# Shaping a minibinder for peptidoglycan-associated lipoprotein

The target was peptidoglycan-associated lipoprotein: MRRIQSIARSPIAIALFMSLAVAGCASKKNLPNNAGDLGLGAGAATPGSSQDFTVNVGDRIFFDLDSSLIRADAQQTLSKQAQWLQRYPQYSITIEGHADERGTREYNLALGQRRAAATRDFLASRGVPTNRMRTISYGNERPVAVCDADTCWSQNRRAVTVLNGAGR

The starting minibinder was: SYSVDDLLQLLRVQIQIARMLIDQYGKGNPEAKREILDAFRKSFEELVKLGPEHEKDLRPVYESYMKQLERQ

In silico complex, binder last:
């Protein structure tokens, strides 16, 4: 396992620290949203692959509390998703809606579905055919961050675009 | 100064990089994965220095992300 010692001095460790260097020297207006904004995705991911989508486009958007409105930052991400999906028409997607832990299971299932539907409608408005898109809600059943603070809850208020393989 | 939301945005980029590195180098290689997790921890410690007043709010998110990476 000779690669383990070189990771500490390797481009891999440097890649993680690059997000900080940009923030420390650059304007706060231009903080990166994805690894691709740092130049890390273009060389590491085959164009049109799922990794390309995740690191160069962004597979998820976030919502404010009790809201299914598409925020300005989310609109930028979804516009990039739409362009990517039109470039690679072989993919269909499932849009997974999520909520944070607060409230009833039934309320959060409905909120997650509204978030997934709003995401689908935005992508459709940017030219993605609806027959390429499915929605599903997981409500609060699949948290990505668990704690009793808004910083965790905000990470769970999301919609995730999942590629469904290269269909015809 | 950086807001908690600015630092959360940076933390989301850090987790994205860590996931990418584990996918490329950490599959079937627990020592490489351990080194990537250590690098993620160190990068979070440096991120906190950009806004130390926010550590209380950021650390639980970081801990949740670390648990995800450990399971990946």
């Amino acid at each position: 396992m000779r690669r383990i010692q070189s990771i500490a001095r390797s481009p891999i460790a440097i890649a993680l620290f690059m997000s900080l260097a940009v923030a420390g020297c650059a304007s706060k207006k231009n903080l990166p949203n994805n690894a691709g904004d740092l130049g890390l995705g273009a060389g590491a991911a085959t164009p049109g692959s799922s990794q390309d989508f995740t690191v160069n486009v962004g597979d998820r958007i976030f919502f404010d509390l009790d809201s299914s409105l598409i925020r300005a930052d989310a609109q930028q991400t979804l516009s990039k998703q739409a362009q990517w999906l039109q470039r690679y028409p072989q993919y269909s997607i499932t849009i997974e809606g999520h909520a944070d832990e607060r409230g009833t299971r039934e309320y959060n299932l409905a909120l997650g579905q509204r978030r997934a539907a709003a995401t689908r409608d935005f992508l459709a408005s940017r030219g993605v055919p609806t027959n390429r898109m499915r929605t599903i809600s997981y409500g609060n059943e699949r948290p990505v961050a668990v704690c009793d603070a808004d910083t965790c809850w905000s990470q769970n208020r999301r919609a995730v675009t999942v590629l469904n393989g290269a269909g015809r | 100064s950086y807001s908690v939301d600015d630092l959360l945005q940076l933390l989301r980029v850090q987790i994205q990089i860590a996931r990418m590195l584990i996918d490329q180098y950490g599959k079937g290689n627990p020592e490489a994965k351990r080194e990537i997790l250590d690098a993620f921890r160190k990068s979070f410690e440096e991120l906190v220095k950009l806004g130390p007043e926010h550590e209380k709010d950021l650390r639980p998110v970081y801990e949740s992300y670390m648990k995800q990476l450990e399971r990946q």

Every structure here was predicted, and every verdict on binding was computed from those structures rather than measured.

## Helices 1 and 3 against the target

The first variant combined R12K, A18L, E35N and S64Q. On binder helix 1, R12 lay against target F62 and hydrogen-bonded to target Q155, while A18 grazed target L16. E35 on helix 2 met target I4 and I7, and S64 on helix 3 touched target A145 and bonded to the backbone of target V146.

Here the substitutions sharply lowered predicted binding. No reliable pose emerged, so contacts could not explain the loss, and the starting design remained the incumbent, the best so far.

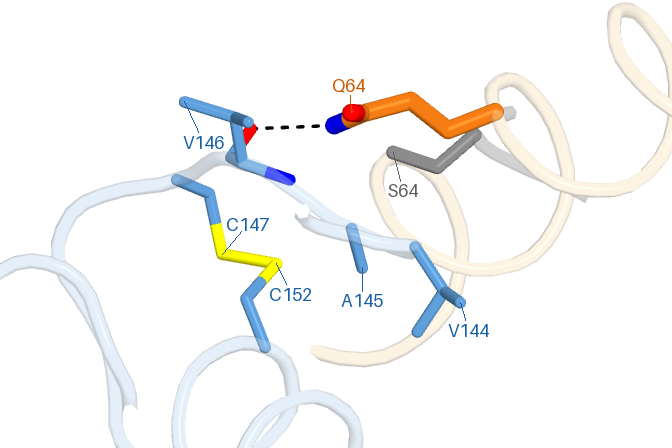
S64Q near target A145 and V146, with the old side chain gray, the new one orange and target residues blue. Each close-up shows one of several predicted models, with close polar atoms joined by dashes; only those that persist from model to model count as bonds in the text.

Next came Q9S, Q24V and V61L. Binder Q9 had hydrogen-bonded to target N33 and the backbone of target L31 and P32. Q24 had bonded to the backbone of target A44, and V61 had rested on target T151 and C152.

Against the incumbent, this was predicted to be a poorer binder. L61 additionally reached target Q155, but S9 lost the bond to target L31 and V24 the bond to target A44. Binder R12 and Q16 also shed hydrogen bonds, so polar losses may have outweighed the added packing.

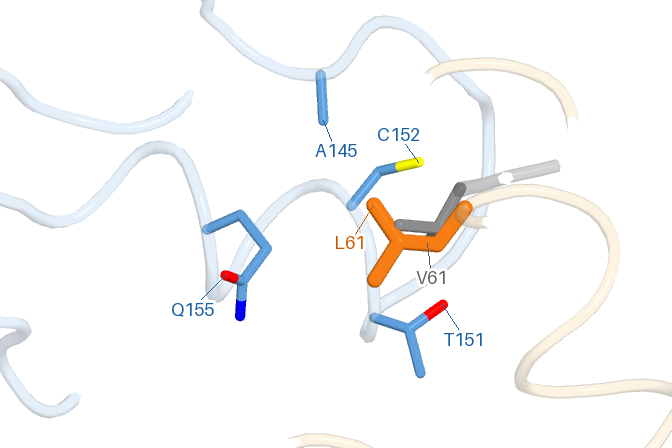
V61L beside target T151, C152 and Q155.

Another variant carried R12H, Q14R, L21W and Q68F. Binder R12 had engaged target F62 and Q155, and Q14 had brushed target L16, S19 and L20. L21 had leaned on target I12 and L16, and Q68 had bonded to the backbone of target V144.

In the predictions, this set badly underperformed the incumbent. It gave no dependable pose, and no single substitution could be blamed.

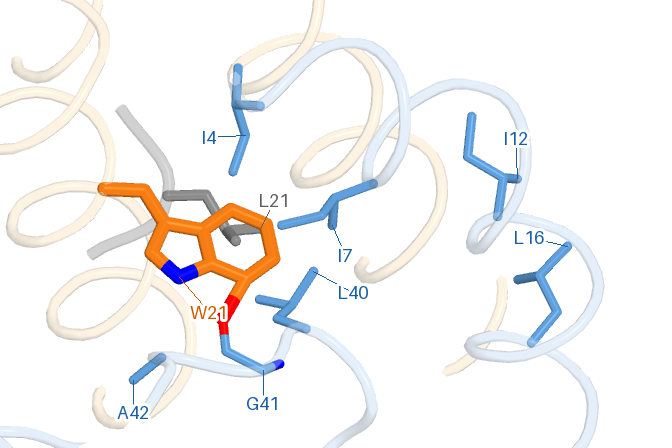
L21W with target I4, I7, I12 and L16.

Y65R replaced a helix 3 tyrosine that hydrogen-bonded to target Q155.

Predicted affinity after Y65R stood below the incumbent's. The arginine only skimmed target V144 and Q155. A rigid ring probably positioned a bonding group better than a flexible chain could.

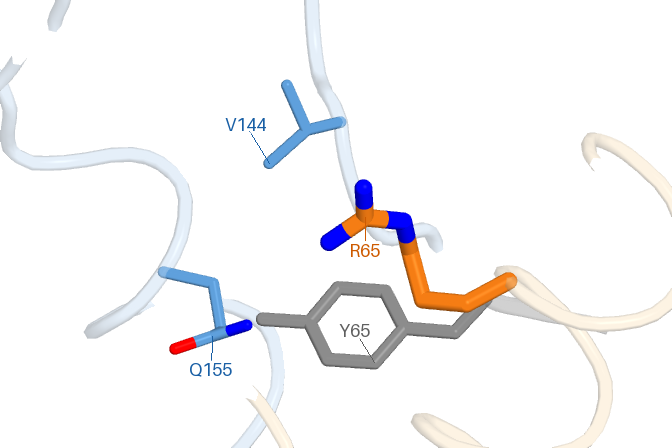
Y65R beside target V144 and Q155.

## Helix 1 and the target's N-terminal region

Q14M, Q16L, E31P and S43L were tried together. Binder Q14 had lightly touched target L16, S19 and L20, while Q16 had bonded to target N34 and the backbone of target A35. On helix 2, E31 had no lasting contact, and S43 met target L16 and F17.

Adopting these would have meant a large loss of predicted binding. Binder M14 and P31 made no steady contact, and L43 added target L20. Binder L16 still touched target N34, but a leucine side chain cannot form hydrogen bonds, which plausibly contributed.

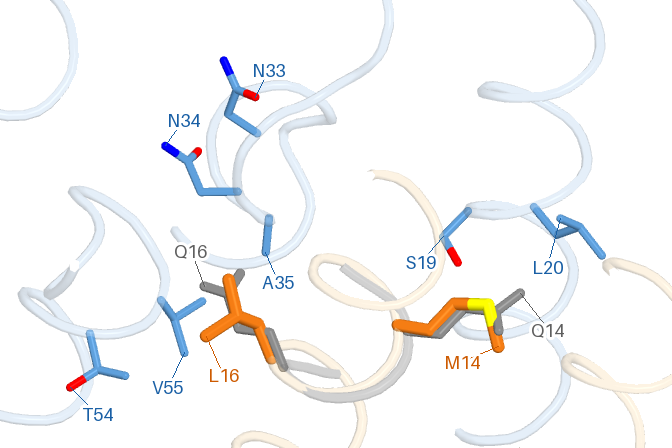
Q16L and Q14M with target S19, L20, N34 and A35.

Q14H alone changed the glutamine that hovered by target L16, S19 and L20.

With Q14H applied, modelled binding was enhanced, and this variant became the incumbent. The histidine packed against target L20, perhaps because a flat ring offered leucine a better surface. Contacts also moved elsewhere: binder M20 gained target Q51, while binder L47 left target L20.

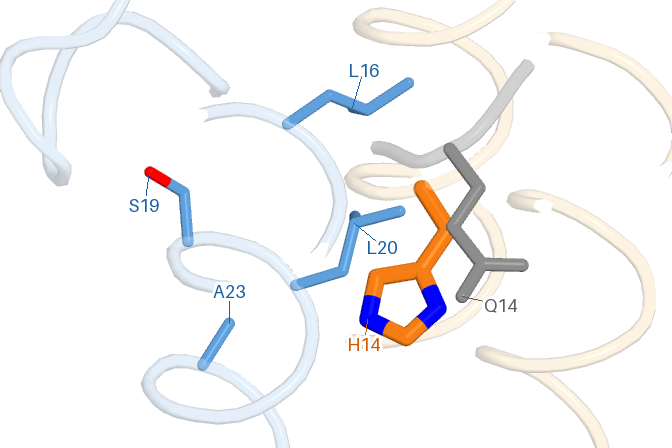
Q14H among target L16, S19, L20 and A23.

On that background came L8M, L10A and Y25F, all in helix 1. L8 had rested on target T151, L10 on target L31 and P32, and Y25 on target I12.

Here the substitutions greatly lowered computed binding and left no trustworthy pose. Shortening L10 could have removed useful hydrophobic packing, but no contacts were available to check this.

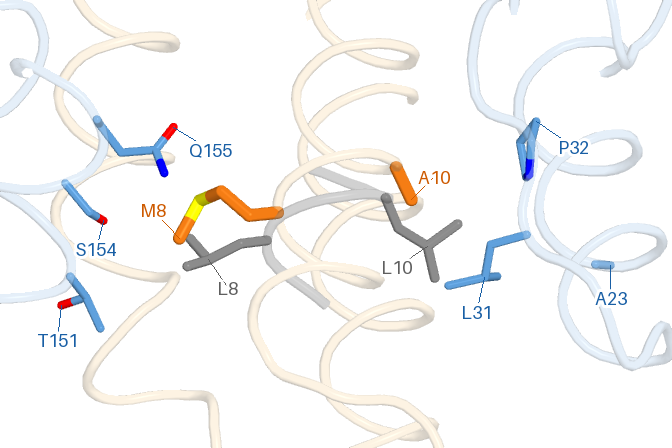
L10A and L8M with target L31, P32 and T151.

The next variant joined Q9R, I15R, E46Q and Q68N. Binder Q9 had bonded to the target's L31–N33 loop and Q68 to the backbone of target V144. Binder I15 and E46 had no stable partners.

Against the incumbent, this was predicted to be a better binder, and all four substitutions were carried forward. R9 kept the loop's hydrogen bonds and also lay along target L31, P32 and N33, while N68 kept the bond to target V144. Q46 grazed target L20, and R15 sat near the like charge of target R60. Arginine's long stem and polar tip may have suited the loop, although its contribution was not isolated.

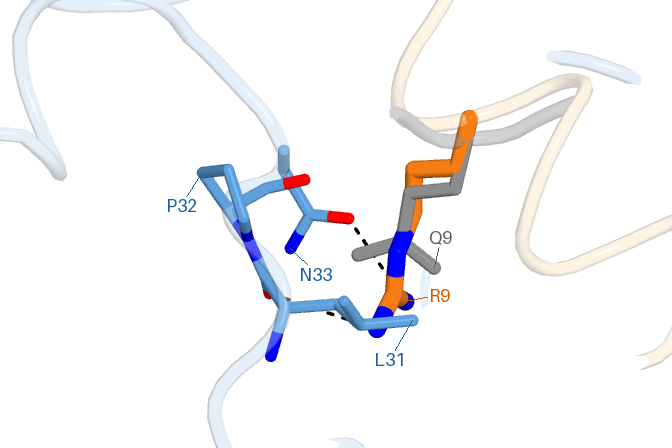
Q9R beside target L31, P32 and N33.

D6W, R9F and Q16M followed. Binder D6 had touched target L31, R9 had held the target's L31–N33 loop, and Q16 had bonded to target N34 and the backbone of target A35 and T54.

Expected affinity after these substitutions stood below the incumbent's. The pose shifted, with W6 and F9 spreading around target L31 and P32, and M16 meeting target T54 and V55. Hydrophobic contact apparently did not repay the hydrogen bonds lost at binder positions 9 and 16.

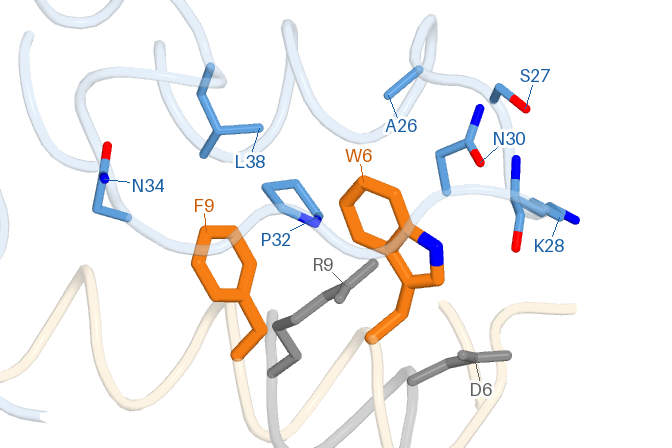
R9F and D6W with target K28, P32, N34 and L38.

H14Q, R15E and I36A came as a set. By now binder H14 only brushed target S19, R15 lay near target R60, and I36 on helix 2 grazed target I12.

Taking these on improved predicted binding and produced a new incumbent. Q14 skimmed target V22, while E15 and A36 had no steady contact. Elsewhere, binder R19 formed a salt bridge with target D59, despite nearing target R60, and binder D23 bonded to target Q51. Relief of repulsion at position 15 may have helped helix 1 settle, and the histidine was evidently dispensable in this setting.

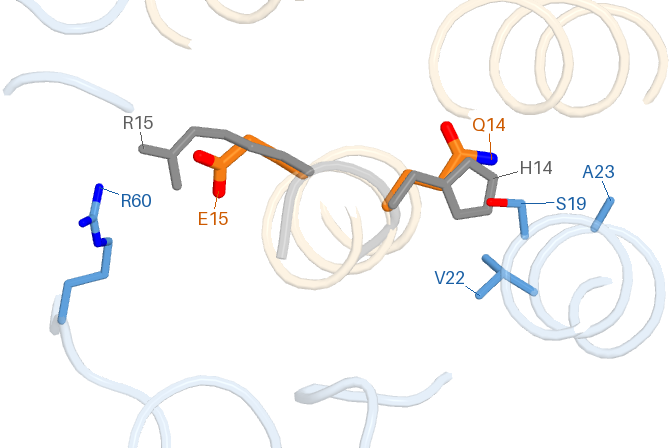
H14Q and R15E with target S19, V22 and R60.

## Around the edges of the interface

One variant brought together Q14Y, I17L, E35V and S64W. Binder Q14 and E35 had just reached target V22 and I12, respectively. I17 had sat against target M18 and A35, and S64 had engaged target A145 and V146.

With these applied, predicted binding was reduced. Y14 nestled among target M18, A21, V22 and L38, and L17 traded target A35 for target I14. V35 packed against target I12, and W64 kept the backbone bond to target V146. These seemingly richer contacts did not explain the decline.

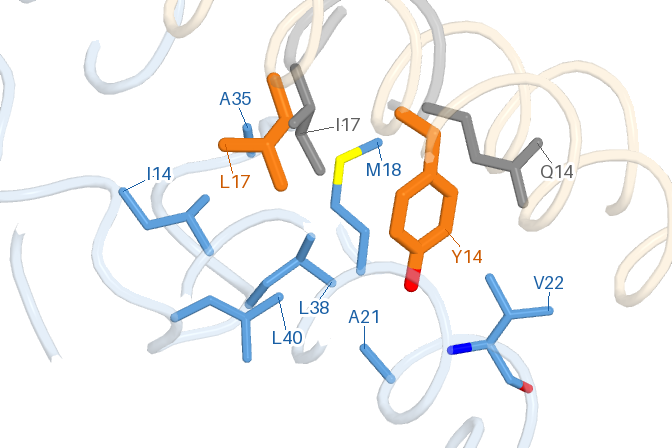
I17L and Q14Y with target I14, M18, V22 and A35.

Y2W, Y25F and P60E were next. Y2, in the binder's opening loop, had skimmed target A26, S27, K28 and L31. Binder Y25 had no regular partner, and P60 on helix 3 rested on target C147.

Here the substitutions lowered modelled binding. W2 packed against target A26, K28 and L31, F25 stayed free, and E60 still met target C147. Binder D57 lost its backbone bond to target T151, so replacing the nearby proline may have disturbed the local geometry.

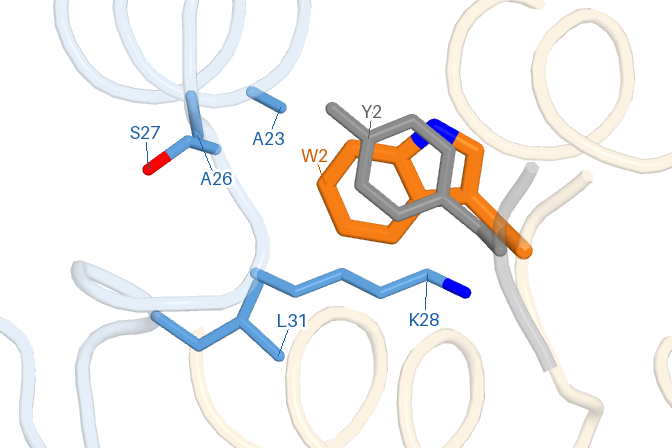
Y2W near target A26, S27, K28 and L31.

Then came D6F, R19Y and N68I. Binder D6 had touched target L31, R19 had paired with target D59, and N68 had bonded to the backbone of target V144.

Against the incumbent, the variant was predicted to bind more poorly. F6 covered target L31 and P32, and I68 touched target V144 without bonding, while Y19 found no partner. Binder R9 and L10 also lost contacts with the target loop. Giving up polar pairings and disturbing that loop were both plausible costs.

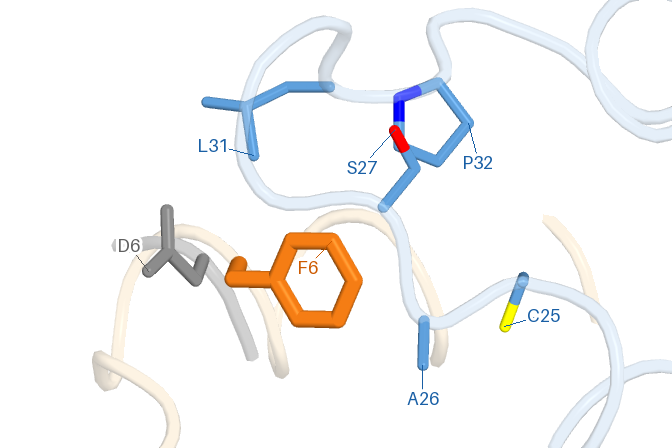
D6F beside target A26, L31 and P32.

L50M altered a helix 2 leucine that had no persistent contact with the target.

Its computed standing roughly matched that of the incumbent, which was retained. The methionine only grazed target A23, so this exchange of similar hydrophobic residues was probably too peripheral to matter.

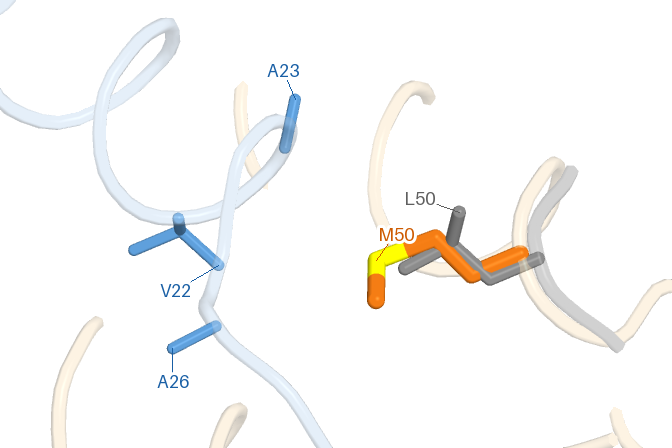
L50M near target V22, A23 and A26.

## The target's T151–Q155 patch and L31–N33 loop

L8H, Y25H, P60I and Y65F were combined. Binder L8 had leaned on target T151 and P60 on target C147, while Y25 was unengaged. Y65 had packed against target V144 and bonded to target Q155.

Predicted affinity afterward stood far below the incumbent's. H8 bonded to target T151 and Q155, H25 reached target P11, and I60 stayed on target C147. F65, lacking tyrosine's hydroxyl, lost its bond and scarcely met the target. That echoed Y65R and may explain part of the drop.

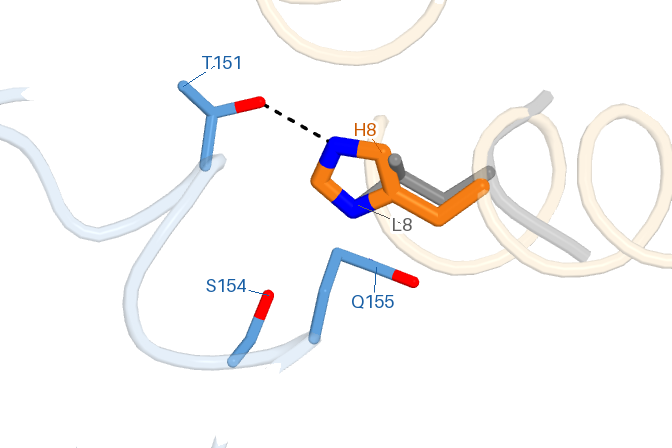
L8H beside target T151, S154 and Q155.

Another set comprised L10S, R19Y and D57E. Binder L10 had covered target L31 and P32, R19 had formed the salt bridge to target D59, and the backbone of D57 had bonded to target T151.

Accepting these would have brought a large loss of computed binding. E57 preserved the backbone bond, but S10 touched only target L31, and Y19 lost the salt bridge. Binder R9 also lost its bonds to target L31 and N33, suggesting that L10, R19 or both helped hold it in place.

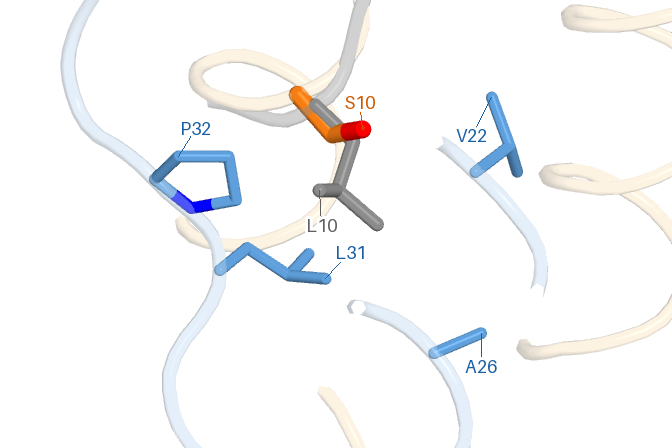
L10S with target L31 and P32.

R9M alone replaced the arginine that lay against target L31 and bonded to that residue's backbone and to target N33.

With R9M applied, predicted binding was greatly reduced. Methionine touched target P32 and N33 without hydrogen bonding. Binder Q16 also lost its bond to target N34, and binder R19 its bridge to target D59. Arginine's polar tip therefore seemed to steady contacts well along helix 1.

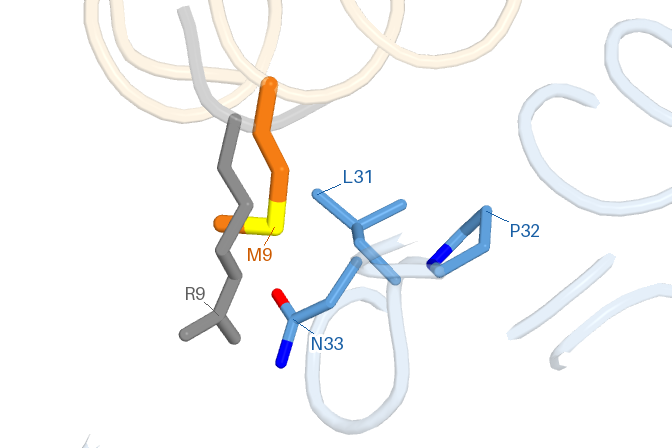
R9M beside target L31, P32 and N33.

## What this target wants from a binder

The best design overall came from the H14Q, R15E and I36A variant. It differed from the start by Q9R, I15E, I36A, E46Q and Q68N, and was predicted to bind far better, with a confidently modelled interface.

Its sequence was: SYSVDDLLRLLRVQEQIARMLIDQYGKGNPEAKREALDAFRKSFEQLVKLGPEHEKDLRPVYESYMKNLERQ

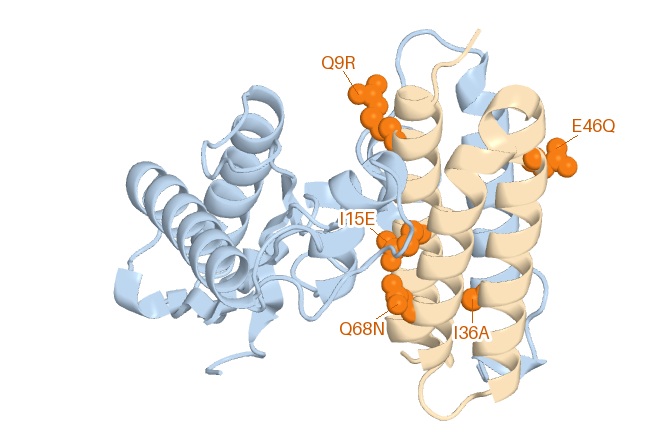
The final complex, with the target pale blue, the binder pale orange and side chains that differ from the start as orange spheres.

The predictions favored a helix 1 that combined hydrogen bonding with packing along the target's L31–A35 stretch. Arginine at binder position 9 had the clearest support, accompanied by hydrophobic L10 and V13 and a bonding glutamine at 16. Binder R12 joined target F62 and Q155, R19 paired with target D59, and M20, D23 and Q24 gathered around target Q51.

On helix 3, they favored tyrosine at 65, with its ring against target V144 and a bond to target Q155. Compact P60 and V61 covered target C147, T151 and C152, while polar S64 and N68 bonded to the target backbone.

The predictions generally disfavored swapping hydrogen-bonding or salt-bridging side chains for hydrophobic ones, and added aromatic bulk did not pay even when it made new contacts. They also hinted against shrinking binder L10 or placing a positive charge at binder position 15, near target R60. Most substitutions came in groups, so these preferences were less certain than those at positions 9 and 65, which were each tested alone.